Target, the histidine kinase domain of the Escherichia coli nitrate/nitrite sensor NarX: TIARELHDSIAQSLSCMKMQVSCLQMQGDALPESSRELLSQIRNELNASWAQLRELLTTFRLQLTEPGLRPALEASCEEYSAKFGFPVKLDYQLPPRLVPSHQAIHLLQIAREALSNALKHSQASEVVVTVAQNDNQVKLTVQDNGCGVPENAIRSNHYGMIIMRDRAQSLRGDCRVRRRESGGTEVVVTFIPEK

Starting design, an 88-residue minibinder: GKAEIEEQKEKAEALFKEMREANKEYQEKFAGASLEEAVELLKEMAELFHEHINELVDIMFKAFDAIDDNEDDFQAFADMYQFFEDNV

Predicted complex (target, then binder):
């Protein structure tokens, strides 16, 4: 059991593969340029896959400890406030229990990915999460006042954009990422809440 | 219900075992590989790792979707979550 824990975990397998990538990169001139480029791509893929798994676990942990969409968003905004160094504002305008748990989990994952992107890329001084209902649709927005996402980043296949679009498809909704006219980035998710 | 959640947990157990076996086979091949072979082995293993992570994600969402509004289902999901934490 102890030996299994030291050698069997996904984290340990990942660490070993990343070490192997590093060791091969140190061979430099012994490898063709195409192989060196591939090693960089492999490292990025491993890091992205790991981040996906860690975020999955965090998202479901929140649903176990902070059940309901509002408490989970509050906890997420508090977490990211600490990371940003300023309060992430949450403007939650939905009645209780409007969004069922099976939709809430997808929406939470989109919100957290948007917050993560703002942290990494925006250099923002203000981030606002708004959740409201208009007619029969729910709309979540994550807005920052940072440098704004470039258009080519919106079209890229980086894992954060893929995750958000996949979650929006699970909601049978829509997710758009745009530069704001006032500066910064806006992520918008719309969907119809199910019974 | 609880039966569906436990079925998803069994799928996760099998998948974690498959991931460990794949890693063991990879490490054995990597140890004897030339530099170019090692790069190709890493590429293949990274792709498989990504594929397995996607399967784990699907399993967890399906288990969560199977929760009915009752304590037994919630506890079954919590047990599965702890199982994931123990294996990651």
């Amino acid at each position: 059991t102890i030996a299994r824990e030291l050698h069997d975990s996904i984290a340990q397998s990942l660490s070993c593969m990343k070490m192997q990538v590093s060791c091969l990169q140190m061979q430099g001139d012994a490898l063709p340029e195409s192989s060196r480029e591939l090693l960089s791509q492999i490292r990025n893929e491993l890091n992205a896959s790991w981040a996906q798994l860690r975020e999955l676990l965090t998202t479901f942990r929140l649903q176990l400890t902070e059940p309901g969409l509002r408490p989970a968003l509050e906890a997420s905004c508090e977490e990211y406030s600490a990371k940003f160094g300023f309060p992430v504002k949450l403007d939650y305008q939905l009645p209780p229990r409007l969004v069922p748990s099976h939709q809430a989990i997808h929406l939470l994952q989109i919100a957290r990915e948007a917050l993560s992107n703002a942290l990494k890329h925006s250099q923002a001084s203000e981030v606002v999460v708004t959740v409201a209902q208009n007619d029969n649709q729910v709309k979540l927005t994550v807005q920052d006042n940072g440098c704004g996402v470039p258009e080519n980043a919106i079209r890229s296949n980086h894992y954060g954009m893929i995750i958000m679009r996949d979650r929006a498809q699970s909601l049978r909704g829509d997710c758009r990422v745009r530069r704001r006219e006032s500066g910064g980035t806006e992520v918008v998710v719309t969907f119809i809440p199910e019974k | 219900g609880k039966a569906e959640i436990e079925e998803q947990k069994e799928k996760a157990e099998a998948l974690f075992k498959e991931m460990r076996e794949a890693n063991k086979e990879y490490q054995e091949k990597f140890a004897g590989a030339s530099l170019e072979e090692a790069v190709e082995l890493l590429k293949e293993m990274a792709e498989l790792f990504h594929e397995h992570i996607n399967e784990l994600v699907d399993i967890m969402f399906k288990a969560f979707d199977a929760i009915d509004d009752n304590e037994d289902d919630f506890q079954a999901f919590a047990d599965m979550y702890q199982f994931f934490e123990d294996n990651v």

The site was a largely helical surface on which nonpolar target residues, including I10, M17, L24, L53, L56, L57, F60 and L64, lay among polar ones such as S13, Q20, Q52 and Q63. Binder helix 1 followed the target from D8 to L24, helix 2 spanned the site, and helix 3 covered L57 to L64. All structures and binding effects described here were computed rather than measured.

## Mutant Q27W

Once Q27W was introduced into helix 1, the binder was predicted to hold the target as before. The glutamine had hydrogen-bonded to target Q20, whereas tryptophan lay against target I2, L6, C16, M17 and Q20. Binder N23 and Y26 also lost their hydrogen bonds, so the broader packing may only have repaid a polar loss. The starting design remained the parent sequence.

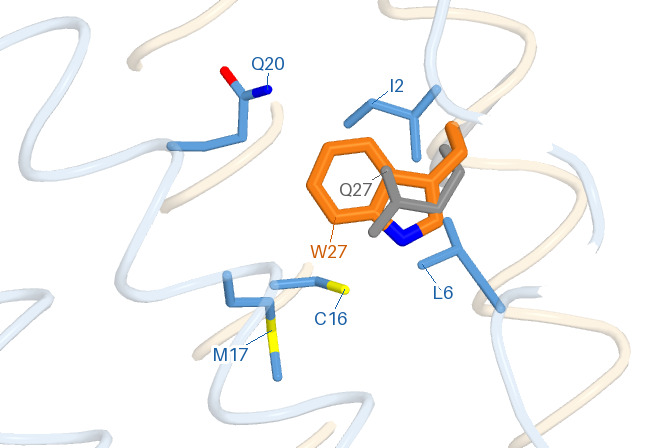
Q27W, with the old side chain in gray, the new one in orange, and target I2, L6, C16, M17 and Q20 in blue. In every panel, a dashed line is a polar contact in that particular model; the text counts only contacts that most of the models share.

## Mutant I53H

Mutant I53H was modelled as a poorer binder and was set aside. In the middle of helix 2, isoleucine had rested against target S49, Q52 and L53. Histidine kept these neighbours and hydrogen-bonded to Q52, while binder Y26 lost hold of target M17 and Q20. A polar ring probably suited this spot less well than an aliphatic chain.

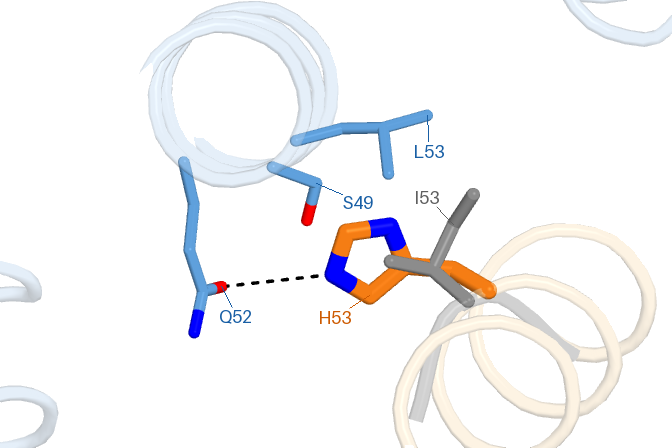
I53H beside target S49, Q52 and L53.

## Mutant F64Y

As a result of F64Y in helix 2, predicted affinity rose. Tyrosine preserved the ring's contacts with target F60, Q63, S101 and I105 and added a hydrogen bond to Q63. The likely advantage was a hydroxyl that found a polar partner at no cost in packing. This mutant became the parent sequence.

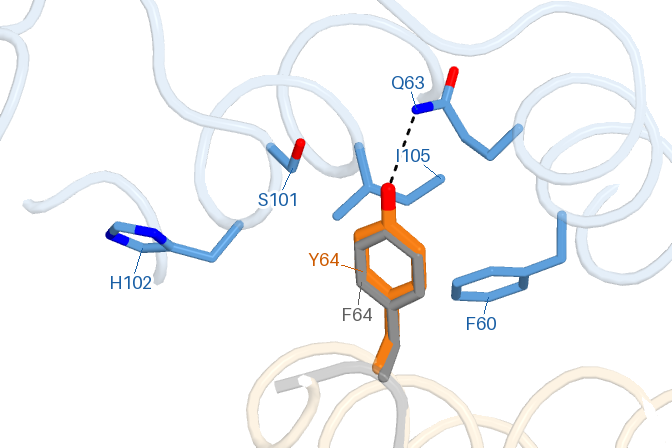
F64Y among target F60, Q63, S101, H102 and I105.

## Mutant N23H/A38Q/V57S

The computed interaction between the target and the N23H/A38Q/V57S mutant was essentially unaffected. In helix 1, H23 touched target S13 without the asparagine's hydrogen bond. In helix 2, Q38 met target L24 as alanine had, and the smaller S57 kept target L56 but gave up Q52. Binder L42 gained contact with target I42, while binder M60 left L56. Gains and losses may have cancelled, and the set was not kept.

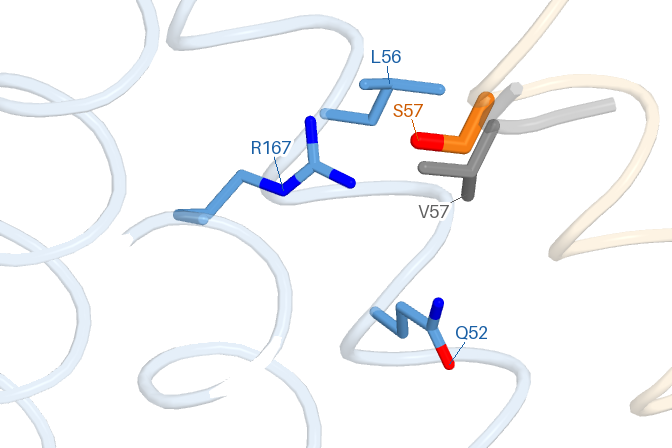
V57S with target Q52, L56 and R167.

## Mutant A38Q/V57S/A78K

With A38Q, V57S and A78K in place, the binder was predicted to bind more tightly, and all three entered the parent sequence. Q38 again lay against target L24, and S57 against target L56. In helix 3, A78 had grazed target L64, and lysine found no lasting partner in this model. The contacts did not explain the gain, and none of these mutations was tested alone.

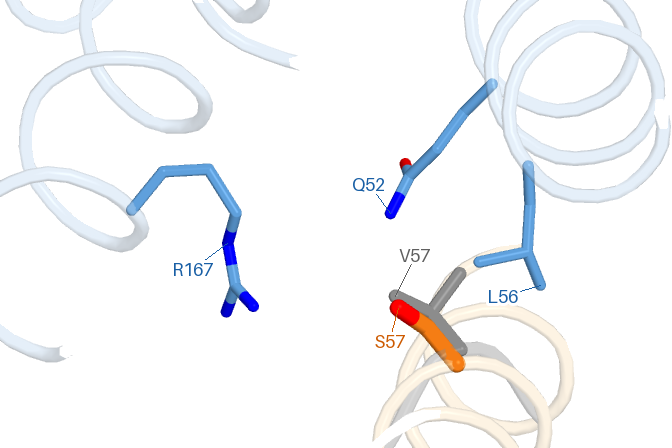
V57S in the A38Q/V57S/A78K mutant, near target Q52, L56 and R167.

## Mutant N23H

Mutant N23H behaved in the predictions much like the parent sequence, which was retained. Histidine exchanged the asparagine's hydrogen bond to target S13 for packing against S13 and C16. Elsewhere, binder H50 gained a hydrogen bond to target Y159, and binder Y64 lost its bond to Q63. The bond to S13 therefore appeared replaceable.

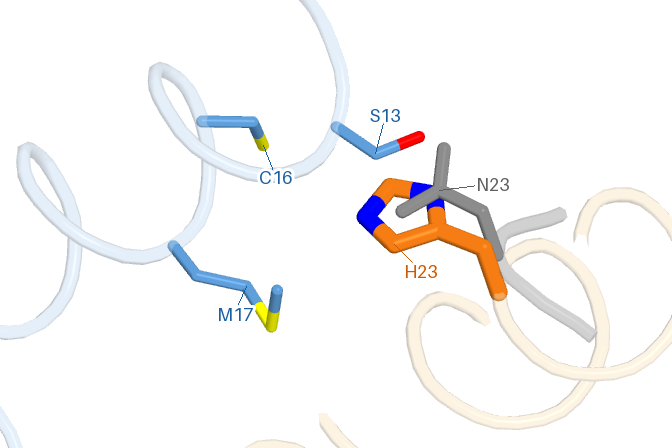
N23H beside target S13, C16 and M17.

## Mutant F84I/V88K

As a result of F84I and V88K, a little predicted affinity was gained, and both were carried forward. In helix 3, isoleucine maintained the phenylalanine's contact with target L57. At the binder's C-terminus, lysine kept the backbone hydrogen bonds to target I10 and A11 and the packing against W50 and L57, but lost L53. Binder M60 also reached target L57. The small benefit could not be assigned to either mutation.

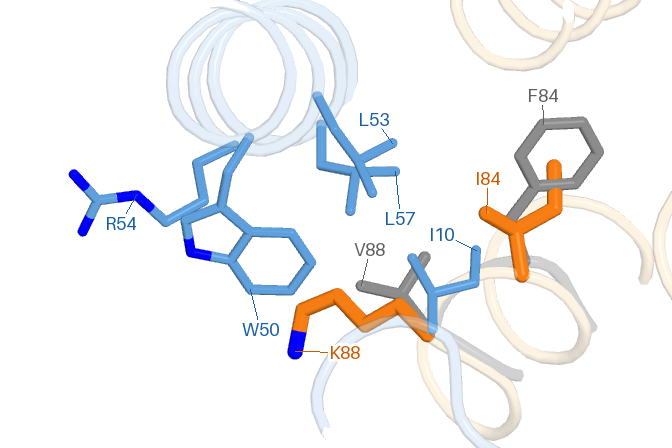
V88K and F84I with target I10, W50, L53, R54 and L57.

## Mutant V39W/I53F/S57W

The modelled interaction between the target and the V39W/I53F/S57W mutant suffered severely, and the mutant was discarded. All three mutations put large rings on helix 2. W39 met the same target residues as valine (L31, S35, L38 and L39), F53 left target Q52 and reached I10, S49 and W50, and W57 extended beyond target L56 to Q52, Q109 and I163. Binder N23 and Y26 lost their hydrogen bonds. The combined bulk may have disturbed the seating of the helices.

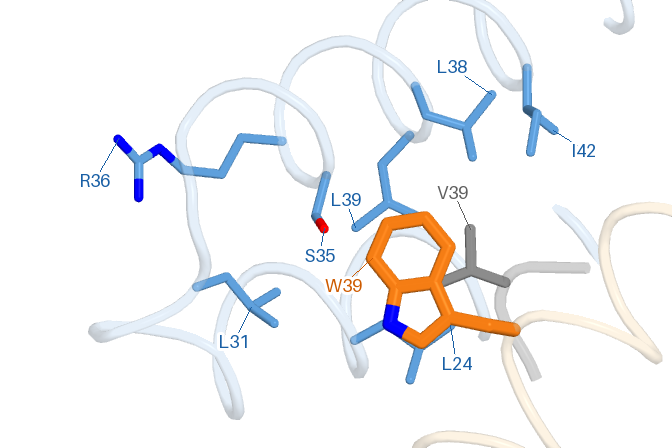
V39W among target L24, L31, S35, R36, L38, L39 and I42.

## Mutant Q27L/K88I

Once Q27L and K88I were made, the binder was expected to bind about as before, and neither was kept. L27 gave up the hydrogen bond to target Q20 and only brushed the surface. I88 preserved the terminal backbone bonds and added contact with target L53, while binder Y26 and M45 slipped off target M17. Better packing at one end perhaps offset losses at the other.

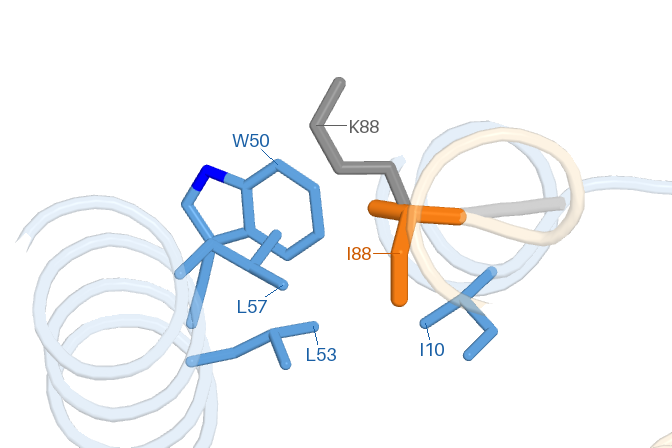
K88I with target I10, W50, L53 and L57.

## Mutant Y81W

Mutant Y81W was computed to be equivalent to the parent sequence, so tyrosine stayed in helix 3. Both side chains hydrogen-bonded to the backbone of target L57 and lay against L57, R61 and L64, although tryptophan lost target F60. An indole NH can donate a hydrogen bond as a phenolic hydroxyl does, which plausibly made the exchange tolerable.

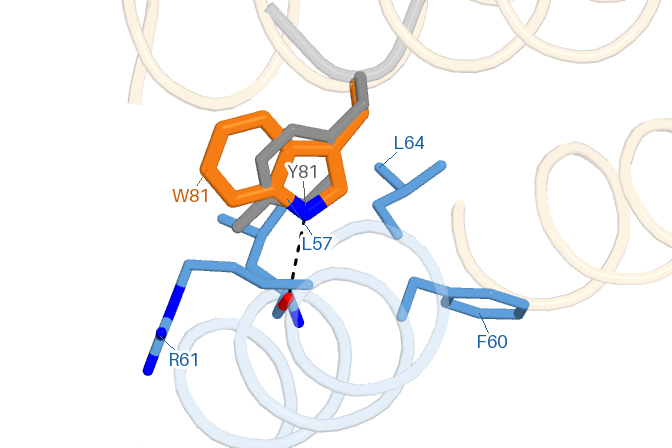
Y81W against target L57, F60, R61 and L64.

## Mutant F16W/F74W/K78W

As a result of F16W, F74W and K78W, a little predicted affinity was lost, and the parent sequence stood. In helix 1, W16 spread from target I10 onto D8 and S9, while binder M19 lost I10. In helix 3, W74 and W78 touched only target L64, as F74 and K78 did in the parent sequence. The larger rings seemed to find little additional nonpolar surface.

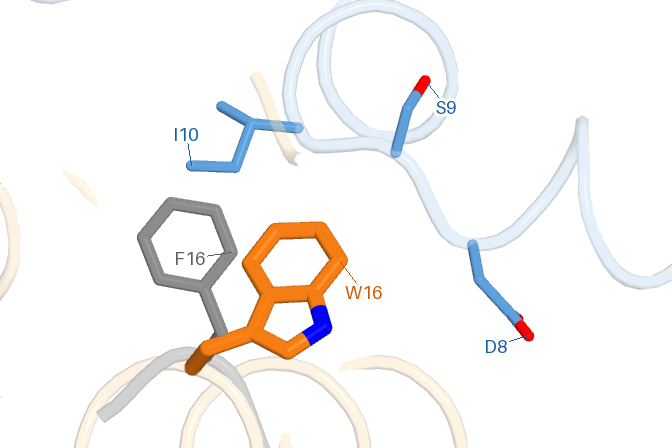
F16W beside target D8, S9 and I10.

## Mutant L42Q/F77W/N87H

The predicted interaction between the target and the L42Q/F77W/N87H mutant weakened, and the set was dropped. In helix 2, L42 had nestled among target M17, Q20, V21 and I42; glutamine stayed there and hydrogen-bonded to the M17 backbone. In helix 3, W77 kept target F60 and L64, and H87, like the asparagine, scarcely reached the target. Placing an amide among mostly nonpolar neighbours was a plausible cost, though L42Q was not tested alone.

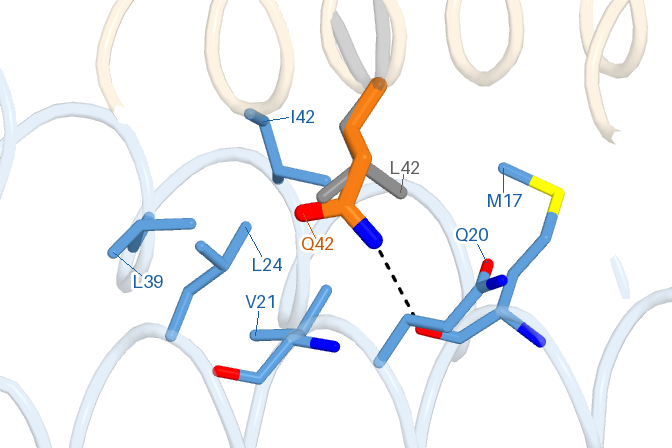
L42Q among target M17, Q20, V21, L24, L39 and I42.

## Mutant M45Q/E85I/K88V

With M45Q, E85I and K88V installed, modelled binding was about as tight as before, and the parent sequence was unchanged. Q45 in helix 2 kept the methionine's contact with target M17. I85 in helix 3 traded a salt bridge with target R61 for packing against L57, and V88 regained target L53 but lost the backbone bond to I10. Nonpolar gains may have balanced polar losses.

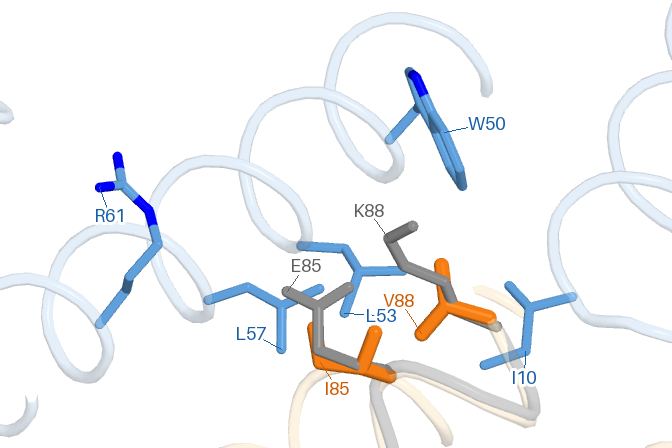
K88V and E85I with target I10, W50, L53, L57 and R61.

## Mutant Y81L

Mutant Y81L was predicted to be a slightly poorer binder and was not retained. Leucine touched only target F60, forfeiting the hydrogen bond to the L57 backbone and the contacts with L57, R61 and L64. Together with Y81W, this suggested a modest preference for a long aromatic side chain bearing a hydrogen-bond donor.

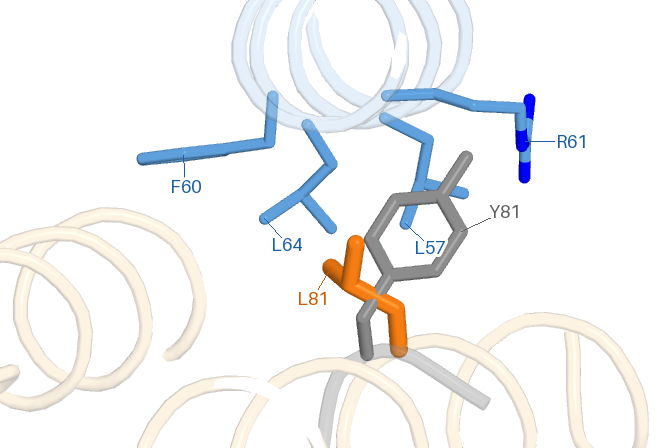
Y81L near target L57, F60, R61 and L64.

## Mutant F49L/M60L

As a result of F49L and M60L in helix 2, computed affinity was neither clearly gained nor lost, and the pair was left out. L49 met target L14 in place of I10 and S49, while L60 kept target L56 and F60 but lost L57. Both positions remained hydrophobic, which may have been sufficient.

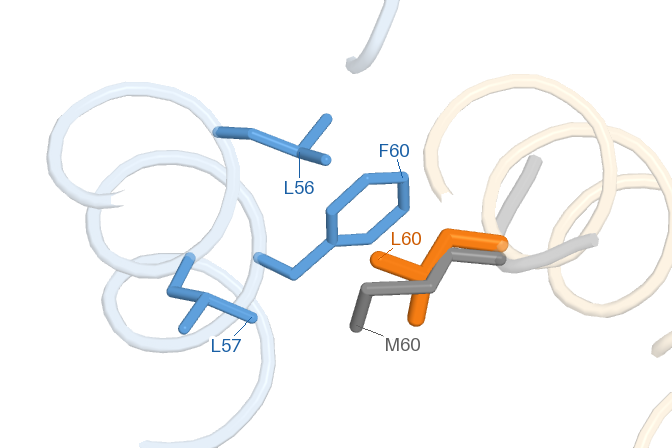
M60L beside target L56, L57 and F60.

## The resulting design and the target's preferences

The best design combined A38Q, V57S, F64Y, A78K, F84I and V88K. It was predicted to bind far better than the starting design, with a confidently modelled interface.

Its sequence: GKAEIEEQKEKAEALFKEMREANKEYQEKFAGASLEEQVELLKEMAELFHEHINELSDIMFKAYDAIDDNEDDFQAFKDMYQFIEDNK

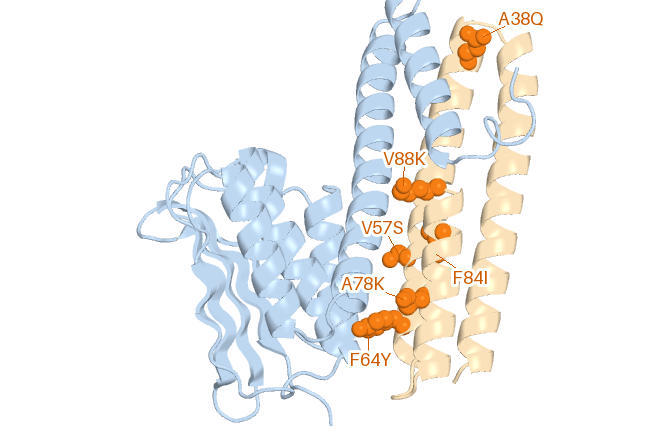
The whole complex, with the target in pale blue, the binder in pale orange and the side chains that differ from the start as orange spheres.

The predictions favored a helix 2 with moderately sized aliphatic side chains at binder V39, L42 and I53, followed by aromatic F61 and Y64 against target F60 and I105. The clearest single gain came from tyrosine at 64, which could both pack and hydrogen-bond to target Q63. In helix 3, they favored an aromatic donor at 81, directed at the backbone of target L57. Binder Y26 and Q27 supplied hydrogen bonds to target Q20, and residue 88 paired its backbone with target I10 and A11, although positions 23, 27, 49, 60 and 88 all tolerated other side chains.

The predictions disfavored histidine at binder position 53 and, mildly, leucine at 81. On the less certain evidence of combined mutations, they also argued against a polar residue at 42 and against crowding 39, 53 and 57 with large rings. An added hydrogen bond appeared most useful where it left the hydrophobic packing intact.